User: The target is an ArsR family transcriptional regulator: MDRQTAEQLAKLLKAVADPARLQLLALINSSPGKSACACDLTQPLGLSQPTVSHHLKVLKEAGIVDREQRGTWAWFSINQSRLQQIAQALA

The starting antibody Fv is: VH: QVQLQESGPGLVKPSQTLSLTCSFSGFSLTYSLPTYGWIRQPSGKGLEWLAHIFYNDEKDYNPSLKSRLTISKDTSKNQVSLKITSVTAADTAVYFCARAWGRSGILESWGQGTLVTVSS VL: DIQMTQSTSSLSASVGDRVTITCRASQSISNLLNWYQQKPGKAVKLLIYWAKNLQSGVPSRFSGSGSGTDYTLTISSLQQEDFATYFCQQAYDESWTFGQGTKLEIK

Folding the sequences together gives this model.
């Protein structure tokens, strides 16, 4: 594995290395179409909306989730290629 | 597995209030944020959404019927209820309840429906 | 208010046929469209969610496609149990609006 690939992978792993972010990914992954409204992610975690929004921003900036505005609400979906990149590197 | 069962009066007189109850049973092992809704179907016609109630008790109503509708939830009884005031013959329909996950708008589970007739 | 139109009210087809049912939205709905099957005496069944995702337990002969305002449900090889009424429904806003339905009848 070259250095540039290792640096990219390390950023992905750091983005998922948090209990709240792992819980968010699990919730989104279990949702229909692997996509969830940000408004639906607070109550299961017992977290405030600003806290959930912070964690979703971290995941989005790492490319692990994608954000789409659907009317009033932002929706977040899993980027499957990024998860596959992590899985392939660790196998 | 979630099962839904509608219960209603069968026959209601014009100008009265129609009261409907949806009982739900069973469970899912996955994460669940249930939203329950009511849809009706007049004989030989299409489906008309009436109202839904979210897991956090927020509600949305069909704008054309909003002044006559009240949706409520009793989680201790596993029930969702709908009231329609001042009924007319136009309210004669089969009434369905349905369940979605969160704000997905995906109606995964439906009841069998209950017929309500508005007649003198 | 978003209106959903199924221009064909009924179709006749034979077992083994490829059948296509269409649905049109009055505005773009970003693939937030679901398809349902209704048979007399049975609960309504979800087939396809968000334009093209097959619901668990639904046969692979069912598929969905489309974008923007125009959406299609396809049954690749019609079976006896597929004779039913099919409804589209938008999930773009809070008003779960349905199409009028398309009845699929045996020829």

Where do they meet?

Advisor: With each chain numbered sequentially, VH Leu33, Tyr55 and Arg103 gather around target Asp40. VH Trp101 and Ile106 rest against target Pro32, and VH Tyr31 meets target Leu27. VL Leu32, Tyr49 and Trp50 cover target Gly33, Ser35, Arg70 and Trp75. All structures and binding effects here are computed and would need confirming by experiment.

User: VH Tyr55 hydrogen-bonds to target Asp40 and touches target Gln43, while VL Ser30 has no lasting contact. True or false: VH Tyr55 to Leu with VL Ser30 to Gly would boost affinity.

Advisor: False; predicted affinity stays about level, and the starting design remains the baseline. Leucine loses the hydrogen bond but settles against target Pro44, a nonpolar contact that may compensate.

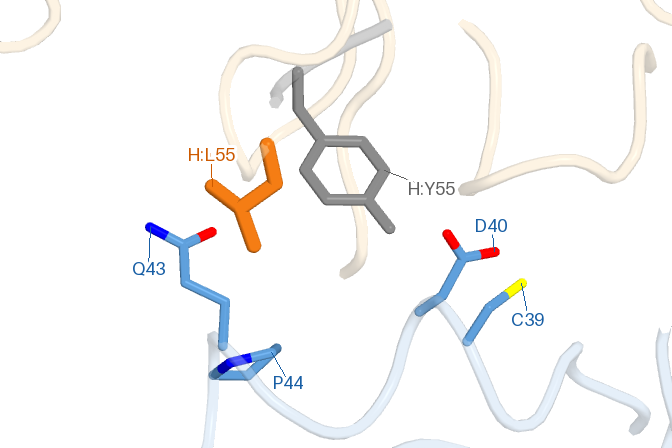
VH Tyr55 to Leu near target Asp40, Gln43 and Pro44, with the old side chain gray, the new one orange and the target blue. Dashes in these pictures mark polar contacts in a single prediction; only those that persist from model to model count as bonds in the text.

User: VH Arg103 touches target Cys39 and Trp73, and its backbone bonds to target Asp40. VH Glu108 grazes target Pro32. Predict the consequence of VH Arg103 to His with Glu108 to Gln.

Advisor: Engagement is predicted to strengthen, and this mutant becomes the baseline. Histidine keeps the backbone bond, adds a side-chain hydrogen bond to target Asp40 and fits against target Cys37 and Cys39. Glutamine still only grazes the proline. The compact, polar ring seems the likelier cause, though the mutations are not separated.

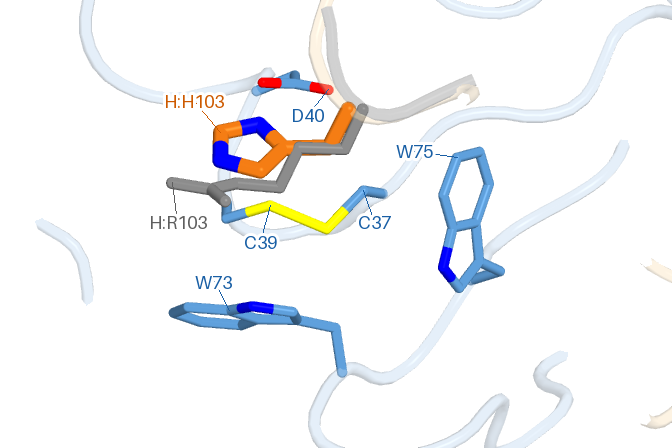
VH Arg103 to His among target Cys37, Cys39, Asp40, Trp73 and Trp75.

User: VL Ser30, in CDR-L1, has no regular partner on the target. Does changing it to Asp undermine the baseline?

Advisor: No, it keeps pace in the predictions, but is not carried forward. Aspartate bonds to the backbone of target Gly71. Elsewhere, contacts form with target Leu27 and Ser30 while others with target Gln43 and Pro32 disappear, so gains and losses may cancel.

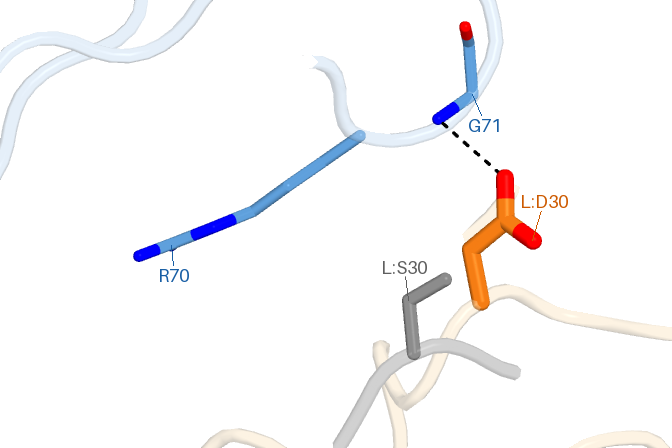
VL Ser30 to Asp beside target Arg70 and Gly71.

User: VH Asp60, in CDR-H2, makes no sustained target contact. True or false: Asp60 to Ser would raise affinity.

Advisor: False; computed affinity is about the same, and the baseline stands. Serine does not engage the target either, which probably explains why removing the charge matters little.

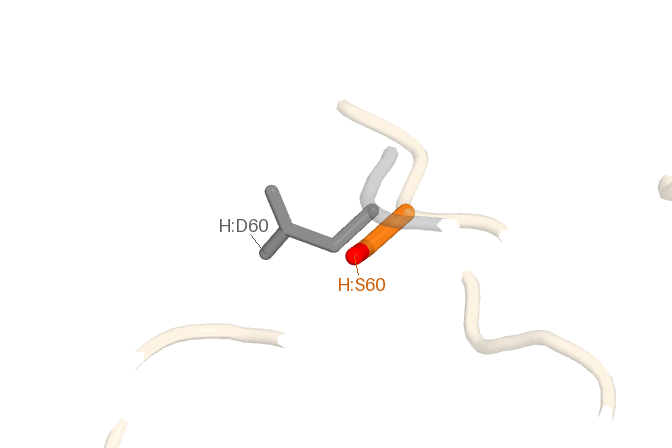
VH Asp60 to Ser, with no target residue near enough to show.

User: VH Gly102 brushes target Asp40, and VL Trp50 lies against target Pro32, Ser35 and Trp75. What follows from VH Gly102 to Tyr with VL Trp50 to Tyr?

Advisor: Weaker engagement is expected, so both are dropped. The mutant has no reliably modelled placement on the target. A bulky ring replacing glycine could crowd CDR-H3, but either mutation might be responsible.

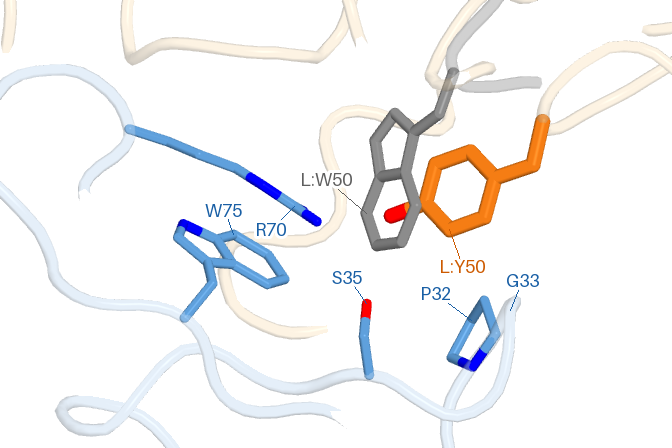
VL Trp50 to Tyr near target Pro32, Ser35, Arg70 and Trp75.

User: VH Trp101 contacts target Ser31, Pro32 and Asp40, and VH Gly102 skims that same aspartate. Does VH Trp101 to Pro with Gly102 to Arg undermine the baseline?

Advisor: Yes, predicted binding weakens, and neither is kept. The new contacts are too uncertain to describe. Losing a broad aromatic surface and restricting the loop's backbone could both contribute.

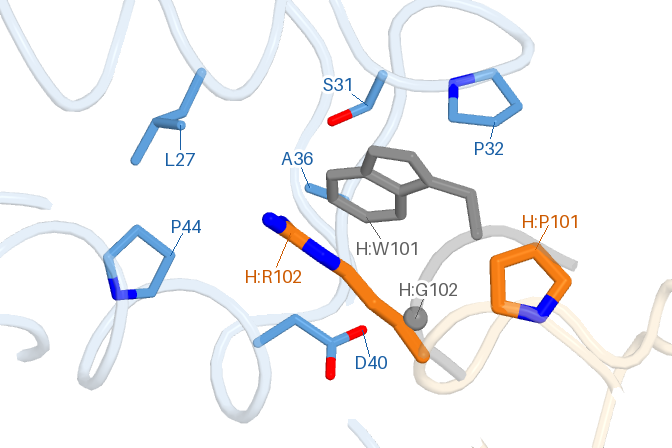
VH Trp101 to Pro and Gly102 to Arg near target Leu27, Ser31, Pro32 and Asp40.

User: Next to VH Gly102 and its faint contact, VH His103 holds target Cys37, Cys39 and Asp40. True or false: VH Gly102 to Arg with His103 to Tyr would boost affinity.

Advisor: False; predicted affinity falls steeply, and the baseline stays. No dependable binding arrangement emerges. Every mutant replacing VH Gly102 has fared worse, suggesting that the loop needs its small size or flexibility, but each carries a second mutation. Here, tyrosine may also disrupt the hydrogen bonding to target Asp40.

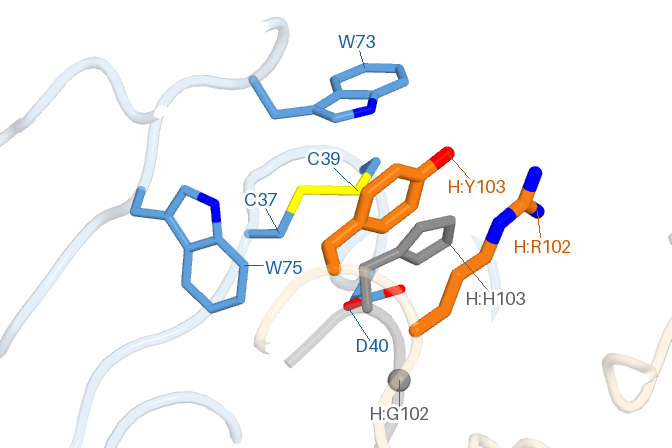
VH His103 to Tyr and Gly102 to Arg, laid onto the baseline's pose near target Cys37, Cys39 and Asp40.

User: VH Leu33 sits against target Asp40 and Pro44, and VH Asn56 just reaches target Gln43. Predict the effect of VH Leu33 to Asn with Asn56 to Asp.

Advisor: Modelled engagement is weaker, so the pair is set aside. With the mutant's placement uncertain, contacts cannot explain this. Plausibly, asparagine suits the nonpolar proline less well, or the added negative charge is unwelcome near target Asp40.

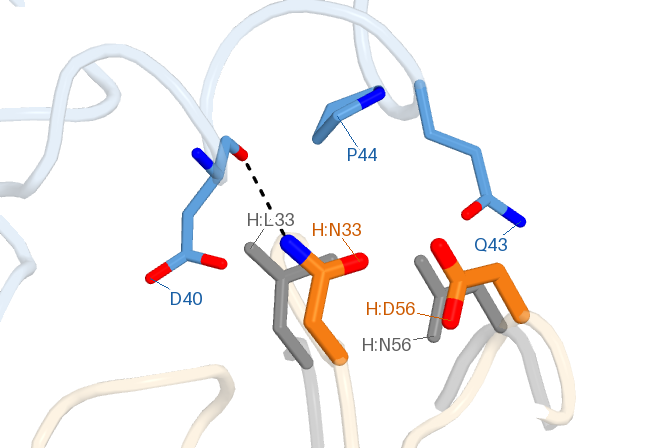
VH Leu33 to Asn and Asn56 to Asp beside target Asp40, Gln43 and Pro44.

User: VL Leu32 leans on target Arg70. Does Leu32 to Glu undermine what the baseline does well?

Advisor: Yes, it is predicted to bind less well and is not retained. Despite their opposite charges, glutamate only skims target Arg70, as it does target Trp75, and some VH contacts shift. Arginine also offers nonpolar surface along its side chain, which leucine may use better than a carboxylate that favors water.

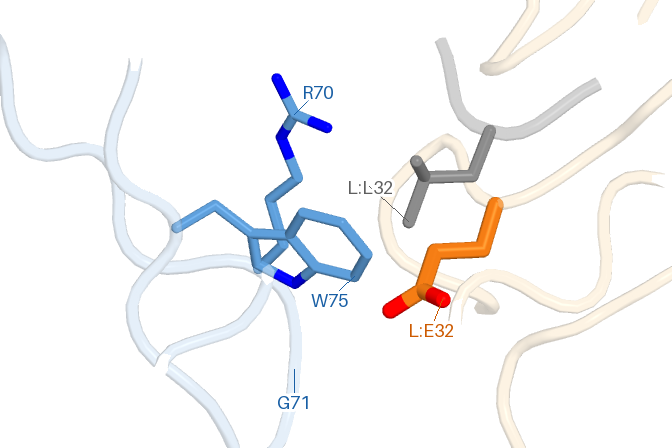
VL Leu32 to Glu near target Arg70, Gly71 and Trp75.

User: VL Trp50, in CDR-L2, covers target Pro32, Ser35 and Trp75. True or false: Trp50 to Leu would improve affinity.

Advisor: False; expected affinity holds roughly level, and tryptophan stays. Leucine makes only glancing contact with target Pro32 and Gly33, so the large ring may contribute less than its footprint suggests.

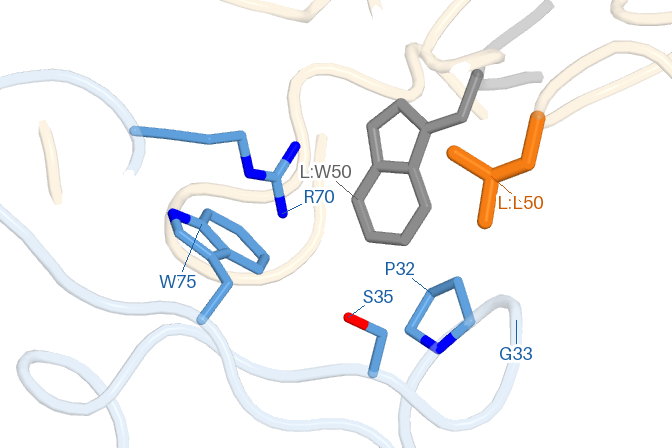
VL Trp50 to Leu near target Pro32, Gly33, Ser35 and Trp75.

User: VH Leu29 has no persistent target contact, and VL Leu32 rests on target Arg70. What does VH Leu29 to Ser with VL Leu32 to Ile do to engagement?

Advisor: It is predicted to strengthen it, and both join the baseline. Isoleucine keeps the contact with target Arg70, and VH His103 now reaches target Trp75. The differently branched side chain may fit better, or serine may adjust CDR-H1; neither can be credited alone.

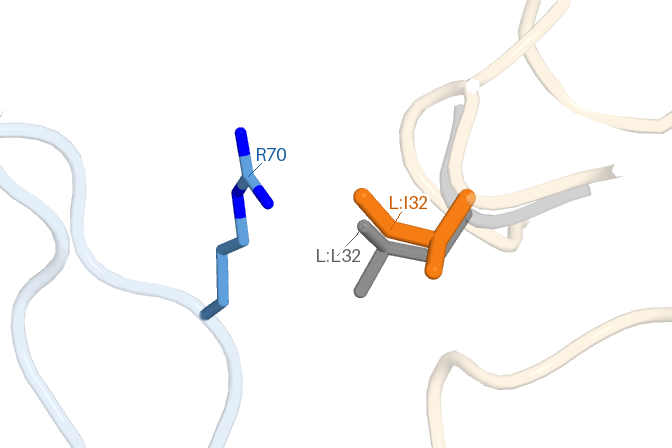
VL Leu32 to Ile beside target Arg70.

User: VH Gln108 lightly touches target Pro32. Does Gln108 to Trp undermine the new baseline?

Advisor: No, computed binding keeps pace, and glutamine remains. Tryptophan finds no stable contact with the target, so its extra surface apparently goes unused.

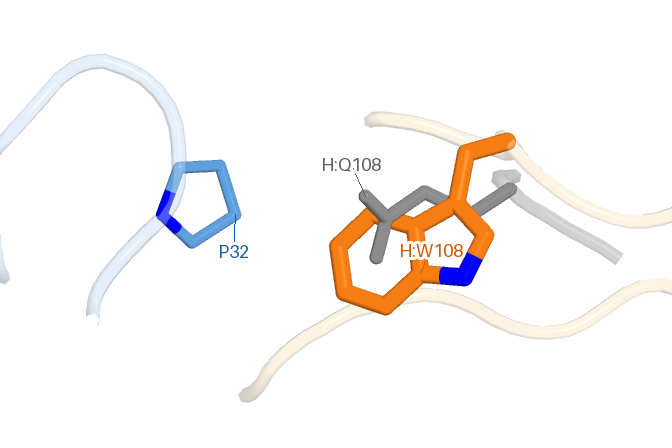
VH Gln108 to Trp near target Pro32.

User: VL Ser30 still lacks a consistent target contact. True or false: Ser30 to Asp would boost affinity on this baseline.

Advisor: True, predicted affinity goes up, and the mutation is carried forward. Aspartate again bonds to the backbone of target Gly71. The VH Tyr31 backbone bonds to target Ser30, and VH Leu33 reaches target Leu27. VH Tyr55 trades target Cys39 and Gln43 for Pro44, while VH His103 leaves target Trp75.

The same mutation is neutral without VH Ser29 and VL Ile32, so its value seems to depend on how the rest of the interface settles.

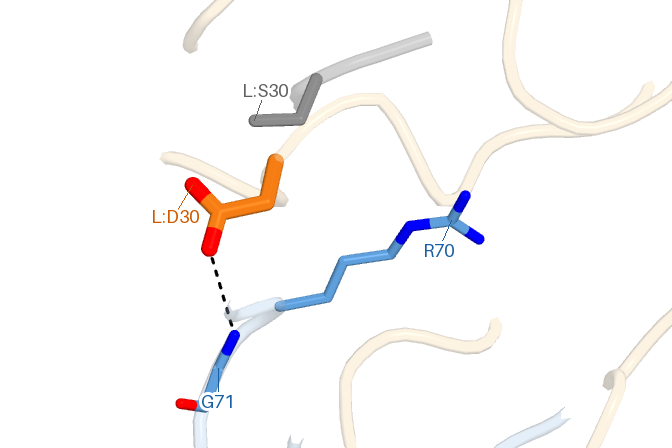
VL Ser30 to Asp with target Arg70 and Gly71.

User: VH Tyr36, in CDR-H1, has no steady hold on the target. Predict the consequence of Tyr36 to Phe.

Advisor: Stronger engagement is expected, making this the baseline. Phenylalanine has no lasting target contact either, and hydrogen bonds from the VH Tyr31 backbone and VH Trp101 to the side chain of target Ser30 disappear. The contacts do not explain the gain, though removing the hydroxyl might improve packing within the antibody.

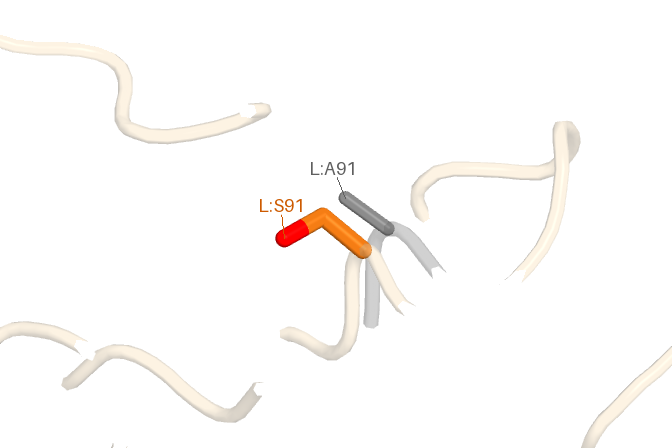
VL Ala91 to Ser, with no target residue near enough to show.

User: Taking a step back to the baseline just before VH Phe36, VL Ala91 in CDR-L3 makes no sustained target contact. Does Ala91 to Ser undermine that design?

Advisor: No, predicted binding keeps pace, and alanine stays. Serine's hydroxyl finds no regular partner on the target, which may be why little changes. The baseline going forward therefore has VL Ala91 and VH Phe36.

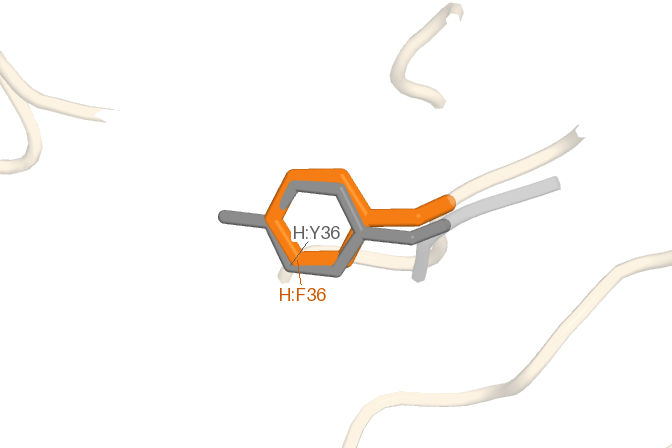
VH Tyr36 to Phe, with no target residue close enough to draw.

User: VH Tyr55 hydrogen-bonds to target Asp40 and lies against it and target Pro44. True or false: Tyr55 to Arg would raise affinity.

Advisor: False; modelled affinity drops sharply, so tyrosine is kept. Arginine forms no salt bridge with target Asp40 and merely brushes target Gln43 and Pro44. VH Tyr31 also loses target Leu45, and VH Trp101 its bond to the backbone of target Ser30. A flexible, charged side chain apparently cannot replace close nonpolar packing here.

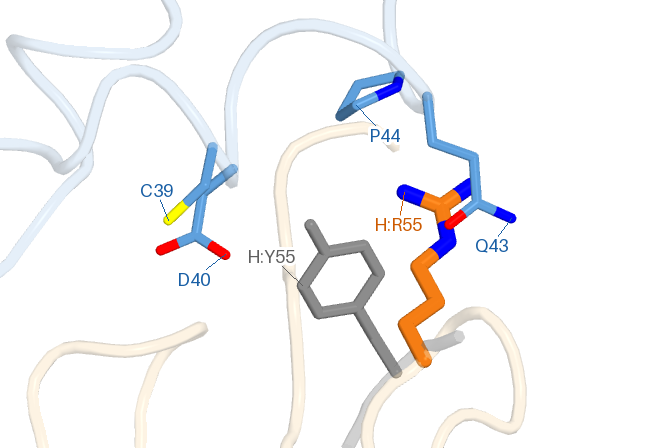
VH Tyr55 to Arg near target Cys39, Asp40, Gln43 and Pro44.

User: VH Trp101 now spans target Leu27, Ser30, Ser31, Pro32, Ala36 and Asp40, bonding to the backbone of target Ser30. Predict the effect of Trp101 to Lys.

Advisor: Predicted engagement weakens, and the baseline holds. Lysine keeps that bond and adds others to target Ser30 and Ser31, but loses target Leu27, Ala36 and Asp40. Those hydrogen bonds probably cannot repay the loss of the ring's broad surface.

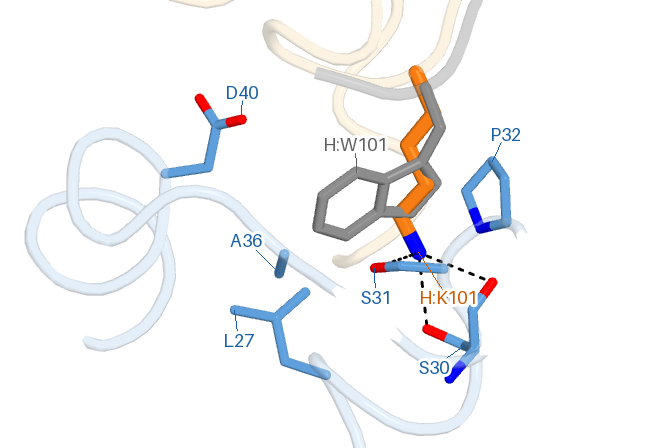
VH Trp101 to Lys among target Leu27, Ser30, Ser31, Pro32, Ala36 and Asp40.

User: Does VH Tyr55 to Asn, replacing the ring that contacts target Asp40 and Pro44, undermine the baseline?

Advisor: Yes, binding is expected to weaken, and the mutation is dropped. Asparagine only grazes target Gln43. It is probably too short and polar to keep the packing that tyrosine or leucine provides.

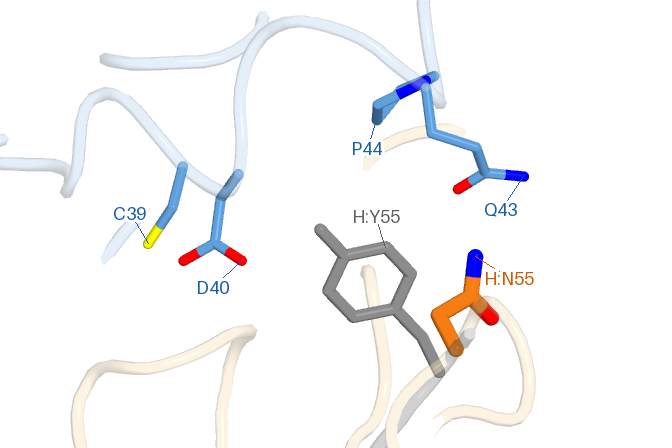
VH Tyr55 to Asn near target Cys39, Asp40, Gln43 and Pro44.

User: Which design is best overall?

Advisor: The current baseline, which is predicted to bind far better than the start. It carries VH Leu29 to Ser, Tyr36 to Phe, Arg103 to His and Glu108 to Gln, with VL Ser30 to Asp and Leu32 to Ile.

Its sequence is: VH: QVQLQESGPGLVKPSQTLSLTCSFSGFSSTYSLPTFGWIRQPSGKGLEWLAHIFYNDEKDYNPSLKSRLTISKDTSKNQVSLKITSVTAADTAVYFCARAWGHSGILQSWGQGTLVTVSS VL: DIQMTQSTSSLSASVGDRVTITCRASQSIDNILNWYQQKPGKAVKLLIYWAKNLQSGVPSRFSGSGSGTDYTLTISSLQQEDFATYFCQQAYDESWTFGQGTKLEIK

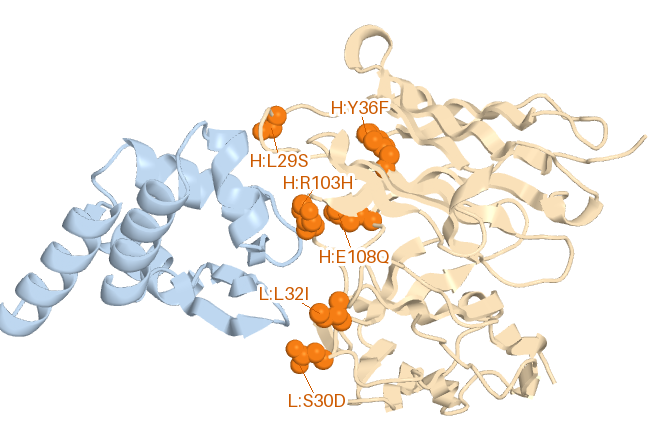
The whole final complex, with the target pale blue, the binder pale orange and side chains that differ from the start as orange spheres.

User: What does this target want from a binder?

Advisor: The predictions favor close nonpolar packing around well-placed hydrogen bonds. VH Trp101 supplies a broad aromatic surface between target Leu27, Pro32 and Asp40. VH His103 and Tyr55 both bond to that aspartate, though nonpolar bulk seems the main need at VH position 55. VH Tyr31, Leu33 and Ile106 and VL Tyr49 and Trp50 surround them, with leucine tolerated at VL position 50.

The favored design also has a branched hydrophobic residue at VL position 32 against target Arg70, and phenylalanine at VH position 36. Aspartate at VL position 30 reaches the backbone of target Gly71, with a benefit that depends on context.

The predictions argue against trading packing for charge at VH positions 55 and 101 or VL position 32, even where an opposite charge lies nearby, and against a short polar residue at VH position 55. More tentatively, since the evidence comes from paired mutations, they favor keeping VH Gly102 small and VH Leu33 nonpolar.